Designing a nanobody against a HAD family hydrolase

The target is a HAD family hydrolase from Caldanaerobacter subterraneus, possibly one domain of the full protein. Its site brings together the C-terminal end of the chain, a helix with its following loop, and a neighbouring loop and strands.

Target sequence: MKNFMIEVLMNKGLPFEEVAKEVEEYINYSTGIQTIFQMQWLAERVRQIETAPKEMVNPWEYKDEYNRRLKAVVNRRIESILKKDKRPEDYMVKGSKDFLNYLKKLNLQIYLASGTDFQDVIEETKILGVYDFFDEIVGAPPNKMMSSKDILINKLLNEKHLDARNIVIFGDGKVEIELGRKIGALTIGVASREDELGGIDFIKRERLIKAGAHAIIGDFLEKEQVLKWIGII

Starting nanobody: QVQLQESGGGLVQPGGSLRLSCAASGFTFSSYPGRWYRQAPGEEREFVAFIAGRRVITNYADSVKGRFTISRDNGKNTLYLQMNSLKPEDTAVYFCVALDVDLKESWGQGTQVTVSS

Predicted starting complex, target first:
């Protein structure tokens, strides 16, 4: 997403250094929101540069182009997995599949909410071999500006009548941590380094602490420690 | 090495109550989760109840919610299942199950519960 936004803004004549800083700050601020809201920001930012042509500021067109480019990356990932050059685990936060398997064996209910389009979330979870761990998956609805995370939380509280104190939220984004704090759930910030899919990224850690996370982890390699923090063991 | 022994089963009339116990050795319910499963004749084993090791987090099969309560006594290293408002469809062998962080399962031998008028 960052490189796409930088390219769009540079093509409108802004200097790289200014664009790169501004985009990085927005991405850090907006982590965990749906793609359409990020593209809405991009469209508004383009409108501010100068007298821009009106046909170039539709957030849904930016989302379609972004998704087209993302699909090319995903297809290379699929190809690498099929050729056995990479394992599915190589594209996930370290230890996460083993952790999900343990939770499933305990018959805990497991839910996934993502700002990614629902169909793409389903396909990715199947490719990564984790689809069957989730009792329900909620992604961004097509052509609608609705929060998948709010949709899931509302369902858990109002339809399934779950007590928020019995909900644990794992998230790497400000949005899900703040939402969990608002409803009284236990919140665990996942501050993984993007290049390693593990360990602690200091910037993410500070953002998630400020959002109110009850604990911070870098990955799921220390499964026992995570289980102790959430009170399972 | 892990040993689980269920007790407290028996014959009871519909609407009655029973309390099952599971004594453990080589395993601690105070630190690790405990679970109950059941198996009716000719059927597959089905999940009944779960309790977390340290935190008070429980989960129940829909068929027993509101009627069954899982609990533990850490001083006796014993898991319990309080079964109220029993129905004929609750007739089964009830198993205590332990699962450690390495996904190693240990099962008790089971205790028979029969609900019949």
């Amino acid at each position: 997403m960052k490189n796409f936004m930088i390219e769009v803004l540079m093509n409108k004549g802004l200097p790289f250094e200014e664009v790169a800083k501004e985009v990085e700050e927005y991405i850090n601020y907006s982590t965990g929101i749906q793609t359409i809201f990020q593209m809405q920001w991009l469209a508004e930012r383009v409108r501010q540069i100068e007298t821009a042509p009106k046909e170039m500021v539709n957030p849904w067109e930016y989302k379609d182009e972004y998704n087209r480019r993302l699909k090319a990356v995903v297809n290379r990932r699929i190809e690498s997995i099929l050729k056995k050059d990479k394992r599915p685990e190589d594209y996930m936060v370290k230890g996460s599949k083993d952790f999900l398997n343990y939770l499933k064996k305990l018959n805990l209910q497991i839910y996934l909410a993502s700002g990614t389009d629902f169909q793409d979330v389903i396909e990715e979870t199947k490719i990564l071999g984790v689809y069957d761990f989730f009792d329900e998956i909620v992604g961004a609805p097509p052509n609608k500006m609705m929060s998948s995370k709010d949709i899931l939380i509302n369902k858990l509280l109002n339809e399934k009548h779950l007590d928020a104190r019995n909900i644990v939220i794992f998230g790497d984004g400000k949005v899900e941590i703040e939402l969990g704090r608002k409803i009284g759930a236990l919140t665990i910030g996942v501050a993984s380094r993007e290049d390693e899919l593990g360990g602690i990224d200091f910037i993410k850690r500070e953002r998630l602490i400020k959002a109110g996370a009850h604990a911070i982890i870098g990955d799921f390699l220390e499964k026992e420690q995570v289980l102790k923090w959430i009170g399972i063991i | 090495q892990v040993q689980l022994q269920e007790s407290g089963g028996g014959l009871v009339q519909p609407g009655g109550s029973l309390r099952l116990s599971c004594a453990a050795s080589g395993f601690t319910f105070s630190s690790y989760p405990g679970r109950w499963y059941r198996q009716a004749p000719g059927e597959e084993r089905e999940f009944v109840a779960f309790i977390a090791g340290r935190r008070v987090i429980t989960n129940y099969a829909d068929s027993v919610k509101g009627r069954f309560t899982i609990s533990r006594d850490n001083g006796k290293n014993t898991l319990y299942l309080q079964m109220n408002s029993l129905k004929p469809e609750d007739t089964a062998v009830y198993f205590c199950v332990a699962l450690d962080v390495d996904l190693k399962e240990s099962w008790g031998q089971g205790t028979q519960v029969t609900v019949s008028s």

The nanobody has 117 residues, numbered sequentially rather than by an antibody scheme, and begins without a reliable pose on the target. All structures and outcomes here are computed, not measured. Each trial edits the baseline, the best design so far.

1. Under G53A and V56P, both in CDR2, predicted affinity rises. A credible complex appears, in which Ala53 forms backbone-to-backbone hydrogen bonds with target Gly231 and Ile232 and rests against Ile233, while the Pro56 backbone bonds to target Asn166. Replacing glycine and introducing proline both restrict a backbone, so the pair may hold the loop in a suitable shape, though neither can be credited alone. Both edits enter the baseline.

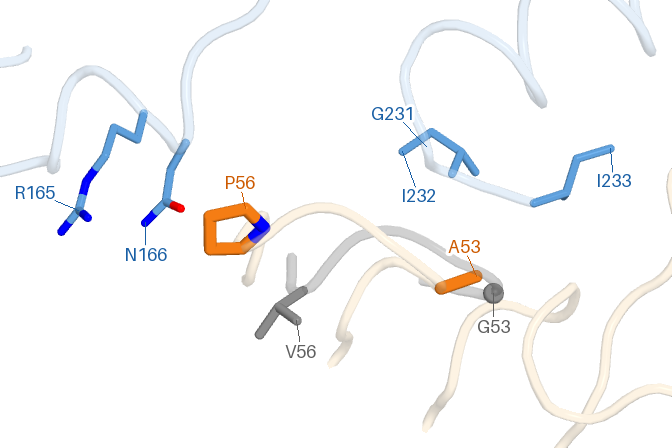
G53A and V56P beside target Asn166 and Gly231 to Ile233, with old side chains gray, new ones orange and target residues blue. Dashes in these pictures mark polar contacts in a single prediction; only those that persist from model to model count as bonds in the text.

2. I57Y in CDR2, with V101Y and L103I in CDR3, leaves the binder's modelled hold much looser. In the baseline, Ile57 lies against target Asn166, Val101 meets target Lys223 and Glu224, and Leu103 rests on target Tyr102 and Lys105. The variant has no dependable pose, perhaps because the tyrosines are too bulky for places held by smaller aliphatic residues.

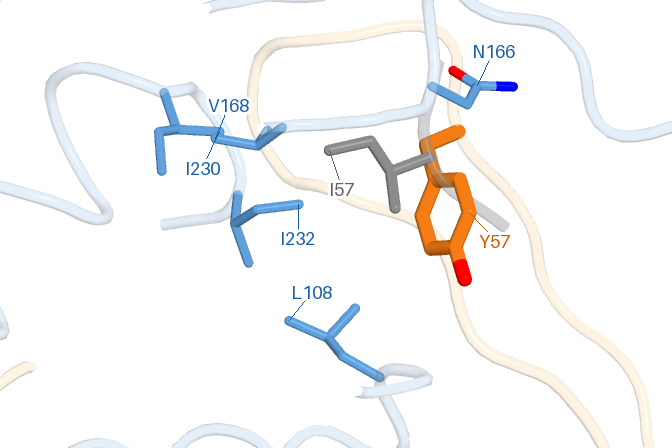
I57Y near target Leu108, Asn166, Val168, Ile230 and Ile232.

3. The variant with P33A and R35K, both in CDR1, roughly keeps its predicted affinity. Pro33 sits against target Leu106, Ile232 and Ile233, whereas Ala33 only grazes the isoleucines. Lys35 retains the arginine's hydrogen bond to the target Lys105 backbone, adds packing on Leu106 and Asn107, and bonds to Asn107. Gains and losses may cancel, and the baseline stands.

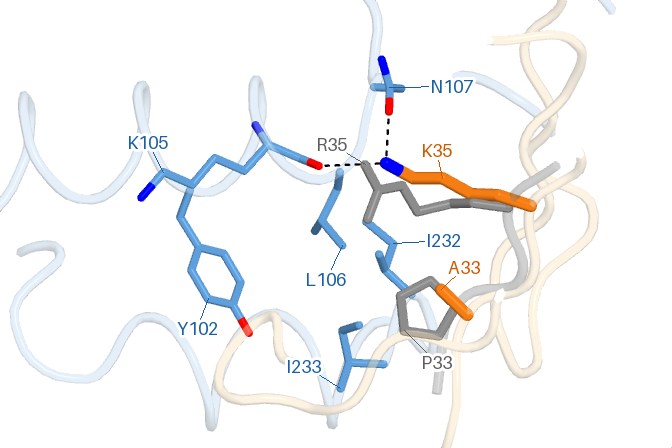
R35K and P33A near target Lys105, Leu106, Asn107, Ile232 and Ile233.

4. One would expect P33A alone to bind about as tightly as the baseline. The proline's packing again largely disappears, while the binder's Arg35 replaces its Tyr37 as a hydrogen-bond partner of target Asn107, and its Ile57 reaches target Ile232. The ring appears dispensable, but the edit is not kept here.

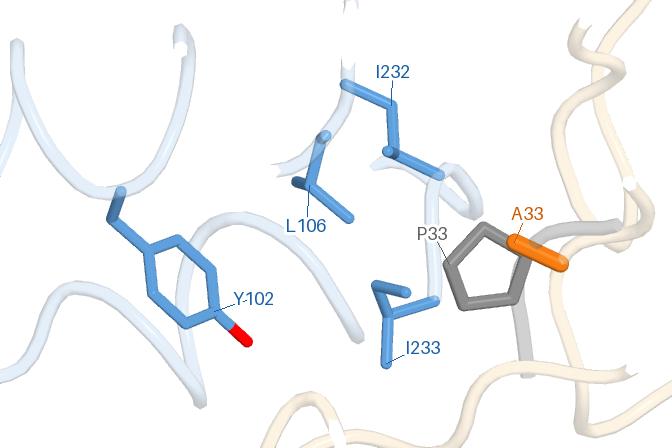
P33A near target Tyr102, Leu106, Ile232 and Ile233.

5. Under S31I in CDR1, F50V in CDR2 and L99K in CDR3, computed affinity falls sharply. Ser31 only brushes target Ile233, but Phe50 covers target Leu106, Leu108 and Ile232, and Leu99 nestles against target Tyr102, Lys105 and Leu106. No trustworthy pose survives. A lysine on this largely hydrophobic patch, beside the target's own positive charge, is a plausible cause, though it is not isolated.

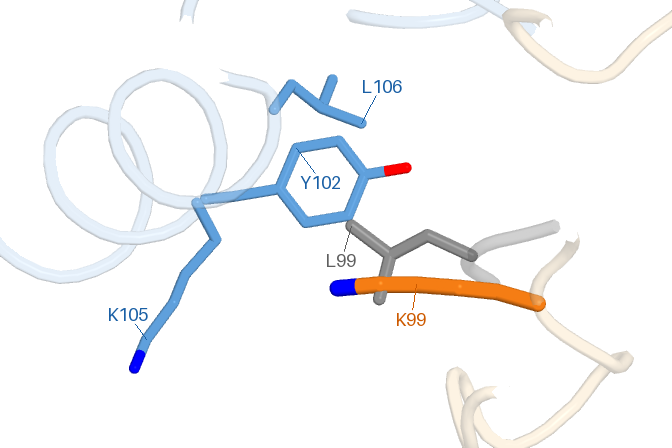
L99K, laid onto the baseline's pose, near target Tyr102, Lys105 and Leu106.

6. L99I leaves the predicted hold essentially as it was. Isoleucine, which branches closer to the backbone, keeps the contact with target Leu106 but gives up Tyr102 and Lys105. Other contacts may compensate, including a new hydrogen bond from the binder's Asp100 backbone to target Tyr102. The baseline is unchanged.

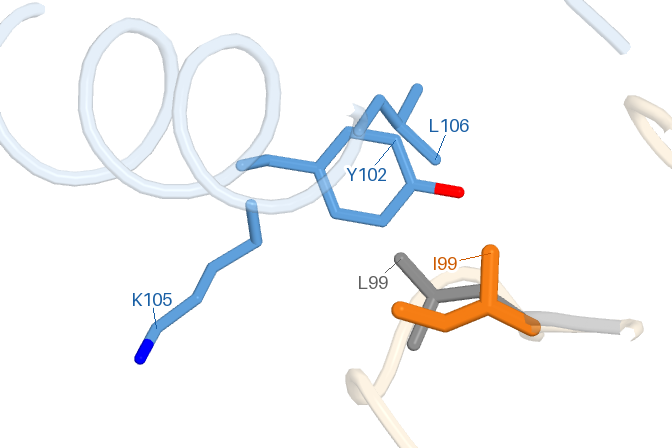
L99I near target Tyr102, Lys105 and Leu106.

7. The variant with F50N and R54W in CDR2 and D100E in CDR3 loses predicted affinity. Its pose is uncertain. Asp100 hardly meets the target, but Phe50 supplies hydrophobic packing, and Arg54 hydrogen-bonds to the backbone of target Lys228 and Ile233. Arginine suits the exposed carbonyls at a helix end and chain terminus, and tryptophan probably cannot reproduce those bonds.

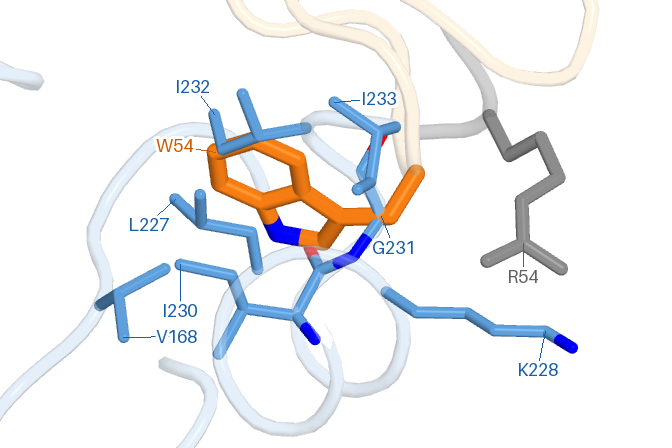
R54W, laid onto the baseline's pose, near target Lys228 and Ile230 to Ile233.

8. One would expect the variant combining P33A, R35K and L99I to bind more tightly than the baseline. As before, Ala33 gives up packing, Lys35 engages target Lys105, Leu106 and Asn107, and Ile99 touches only Leu106. The binder's Val101 loses its bond to target Lys223 but settles against Lys228 and Ile233. Since the component changes made little difference in trials 3 and 6, the benefit seems to depend on combining them, perhaps by letting CDR3 reseat. All three are carried forward.

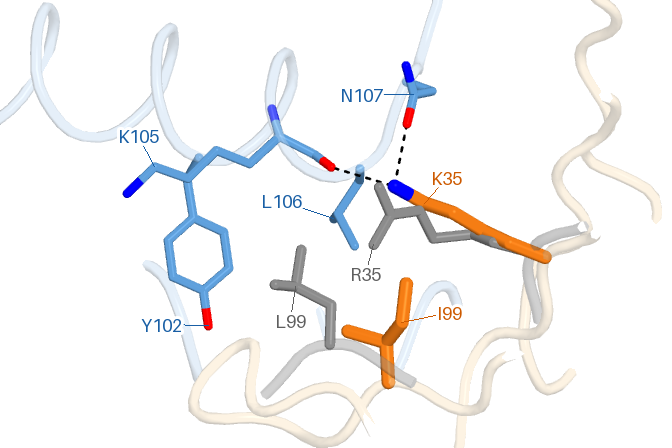
R35K and L99I near target Tyr102, Lys105, Leu106 and Asn107.

9. Under F50W, I57F and L103W, modelled affinity drops steeply. In the baseline, Phe50 contacts target Leu106 and Leu108, Ile57 contacts target Asn166 and Ile232, and Leu103 lies along the target helix. Each replacement is a larger aromatic, and the complex can no longer be placed reliably, which suggests crowding at one or more of these positions.

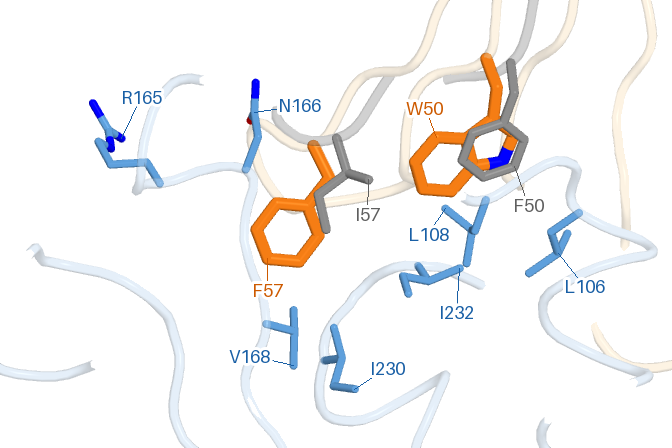
I57F and F50W near target Leu106, Leu108, Asn166 and Ile232.

10. A52S, in CDR2, leaves the computed hold about the same. Serine sits against target Ile232 just as alanine does, and the binder's Arg55 gains a backbone bond with target Gly231. Either small residue seems to fit, and the baseline keeps alanine.

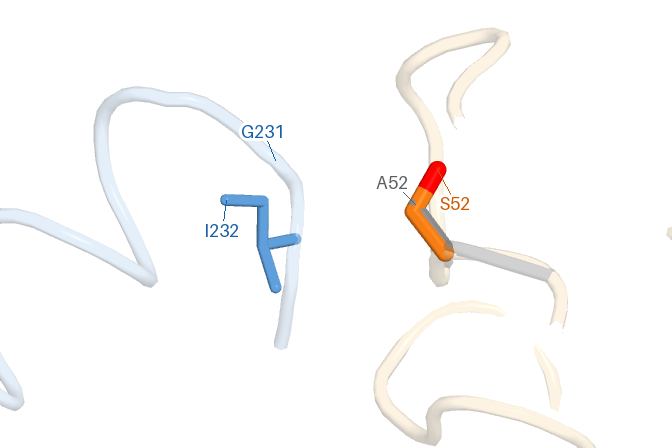
A52S beside target Gly231 and Ile232.

11. The variant with A53I and R54Y loses much of its predicted affinity. Ala53 and Arg54 both bond backbone to backbone with the target's tail, and Arg54 also reaches target Lys228 and Ile233. With the edits, no convincing pose remains. Isoleucine may obstruct that close approach, and tyrosine lacks arginine's charge and multiple hydrogen-bond donors.

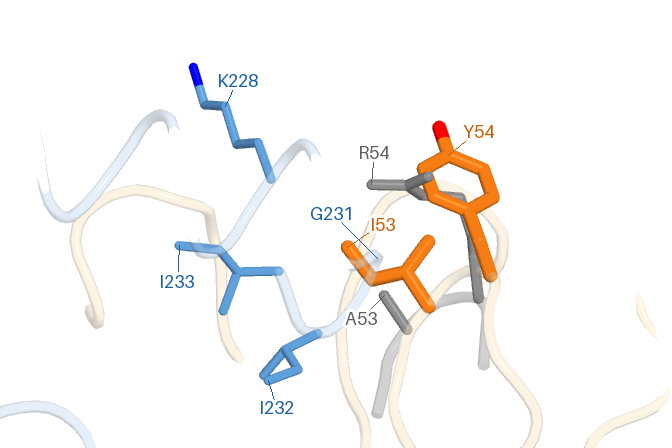
A53I and R54Y near target Lys228, Gly231, Ile232 and Ile233.

12. One would expect F50V alone to bind more tightly than the baseline. Valine trades the phenylalanine's contacts with target Leu106 and Leu108 for one with Asn107, while the binder's Tyr37 loses its bond to Asn107 and its Ile57 leaves target Ile232. These contacts do not explain the gain, though reduced bulk might ease the fit. F50V is kept. Its poor showing in trial 5 probably reflects its companion edits or the earlier baseline.

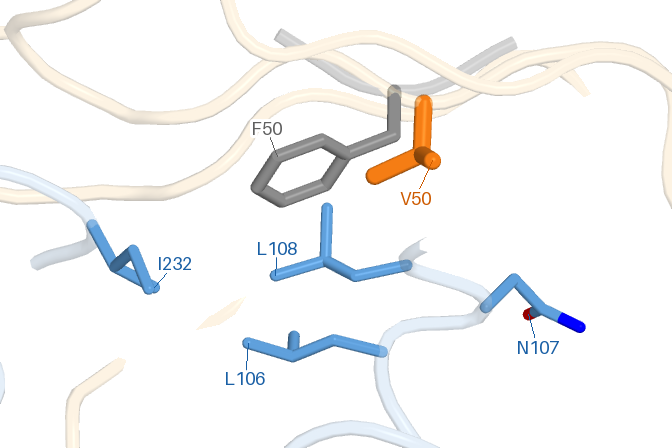
F50V near target Leu106, Asn107, Leu108 and Ile232.

13. Under P56L and I57V, predicted affinity declines. Both positions still touch target Asn166, Leu56 adds a backbone hydrogen bond to it, and Val57 reaches target Ile232. The added contacts do not account for the decline; losing proline's rigidity is one possibility. Neither edit is kept.

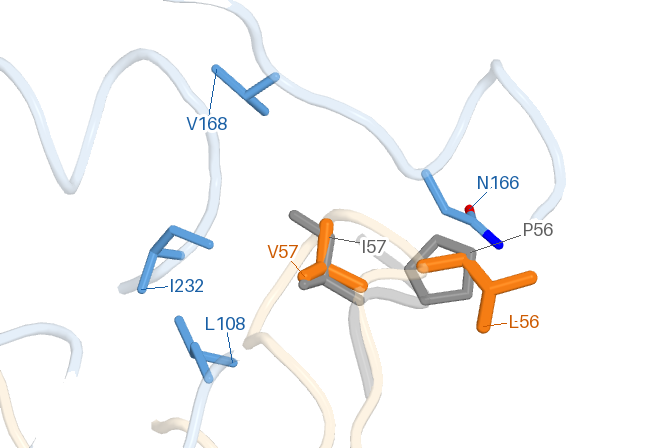
I57V and P56L near target Leu108, Asn166, Val168 and Ile232.

14. P56Q with N59L, both in CDR2, leaves the modelled hold far looser. Pro56 rests on target Asn166, and Asn59 hydrogen-bonds to target Gln109 and the Asn107 backbone. The variant lacks a reliable pose. Leucine's side chain cannot make those bonds, and the proline is gone again, so either edit could be responsible.

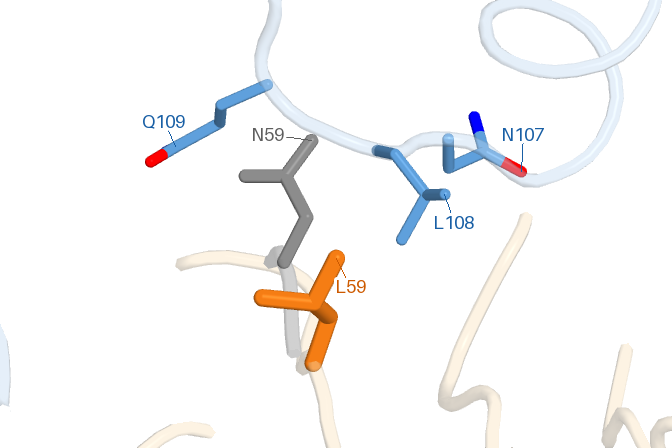
N59L near target Asn107, Leu108 and Gln109.

The best design comes from trial 12 and carries P33A, R35K, F50V, G53A, V56P and L99I. It has a confidently modelled interface and is predicted to bind far better than the start.

Final nanobody: QVQLQESGGGLVQPGGSLRLSCAASGFTFSSYAGKWYRQAPGEEREFVAVIAARRPITNYADSVKGRFTISRDNGKNTLYLQMNSLKPEDTAVYFCVAIDVDLKESWGQGTQVTVSS

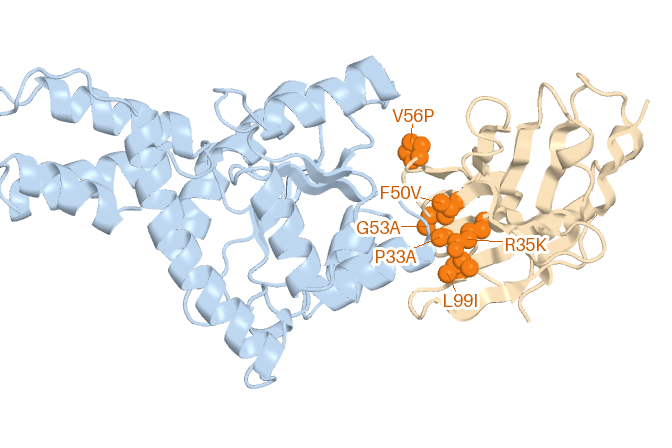
The final complex, with the target pale blue, the binder pale orange and side chains that differ from the start as orange spheres.

The predictions favor a CDR2 that pairs closely with the backbone of the target's tail, Gly231 to Ile233. That means small residues at binder positions 52 and 53, arginine at 54, and proline at 56 with isoleucine at 57 against target Asn166. Along target Tyr102 to Gln109, they favor hydrogen-bonding side chains at binder positions 35 (lysine) and 59 (asparagine), valine at 50, and modest aliphatic residues at 99, 101 and 103.

The changes to be wary of are large aromatics at 50, 54, 57, 101 or 103, bulk at 53, a charge at 99, and the loss of Pro56 or Asn59. Each appears only alongside other edits, so these cautions are inferences. Overall, the models favor compact side chains and well-placed hydrogen bonds over added bulk.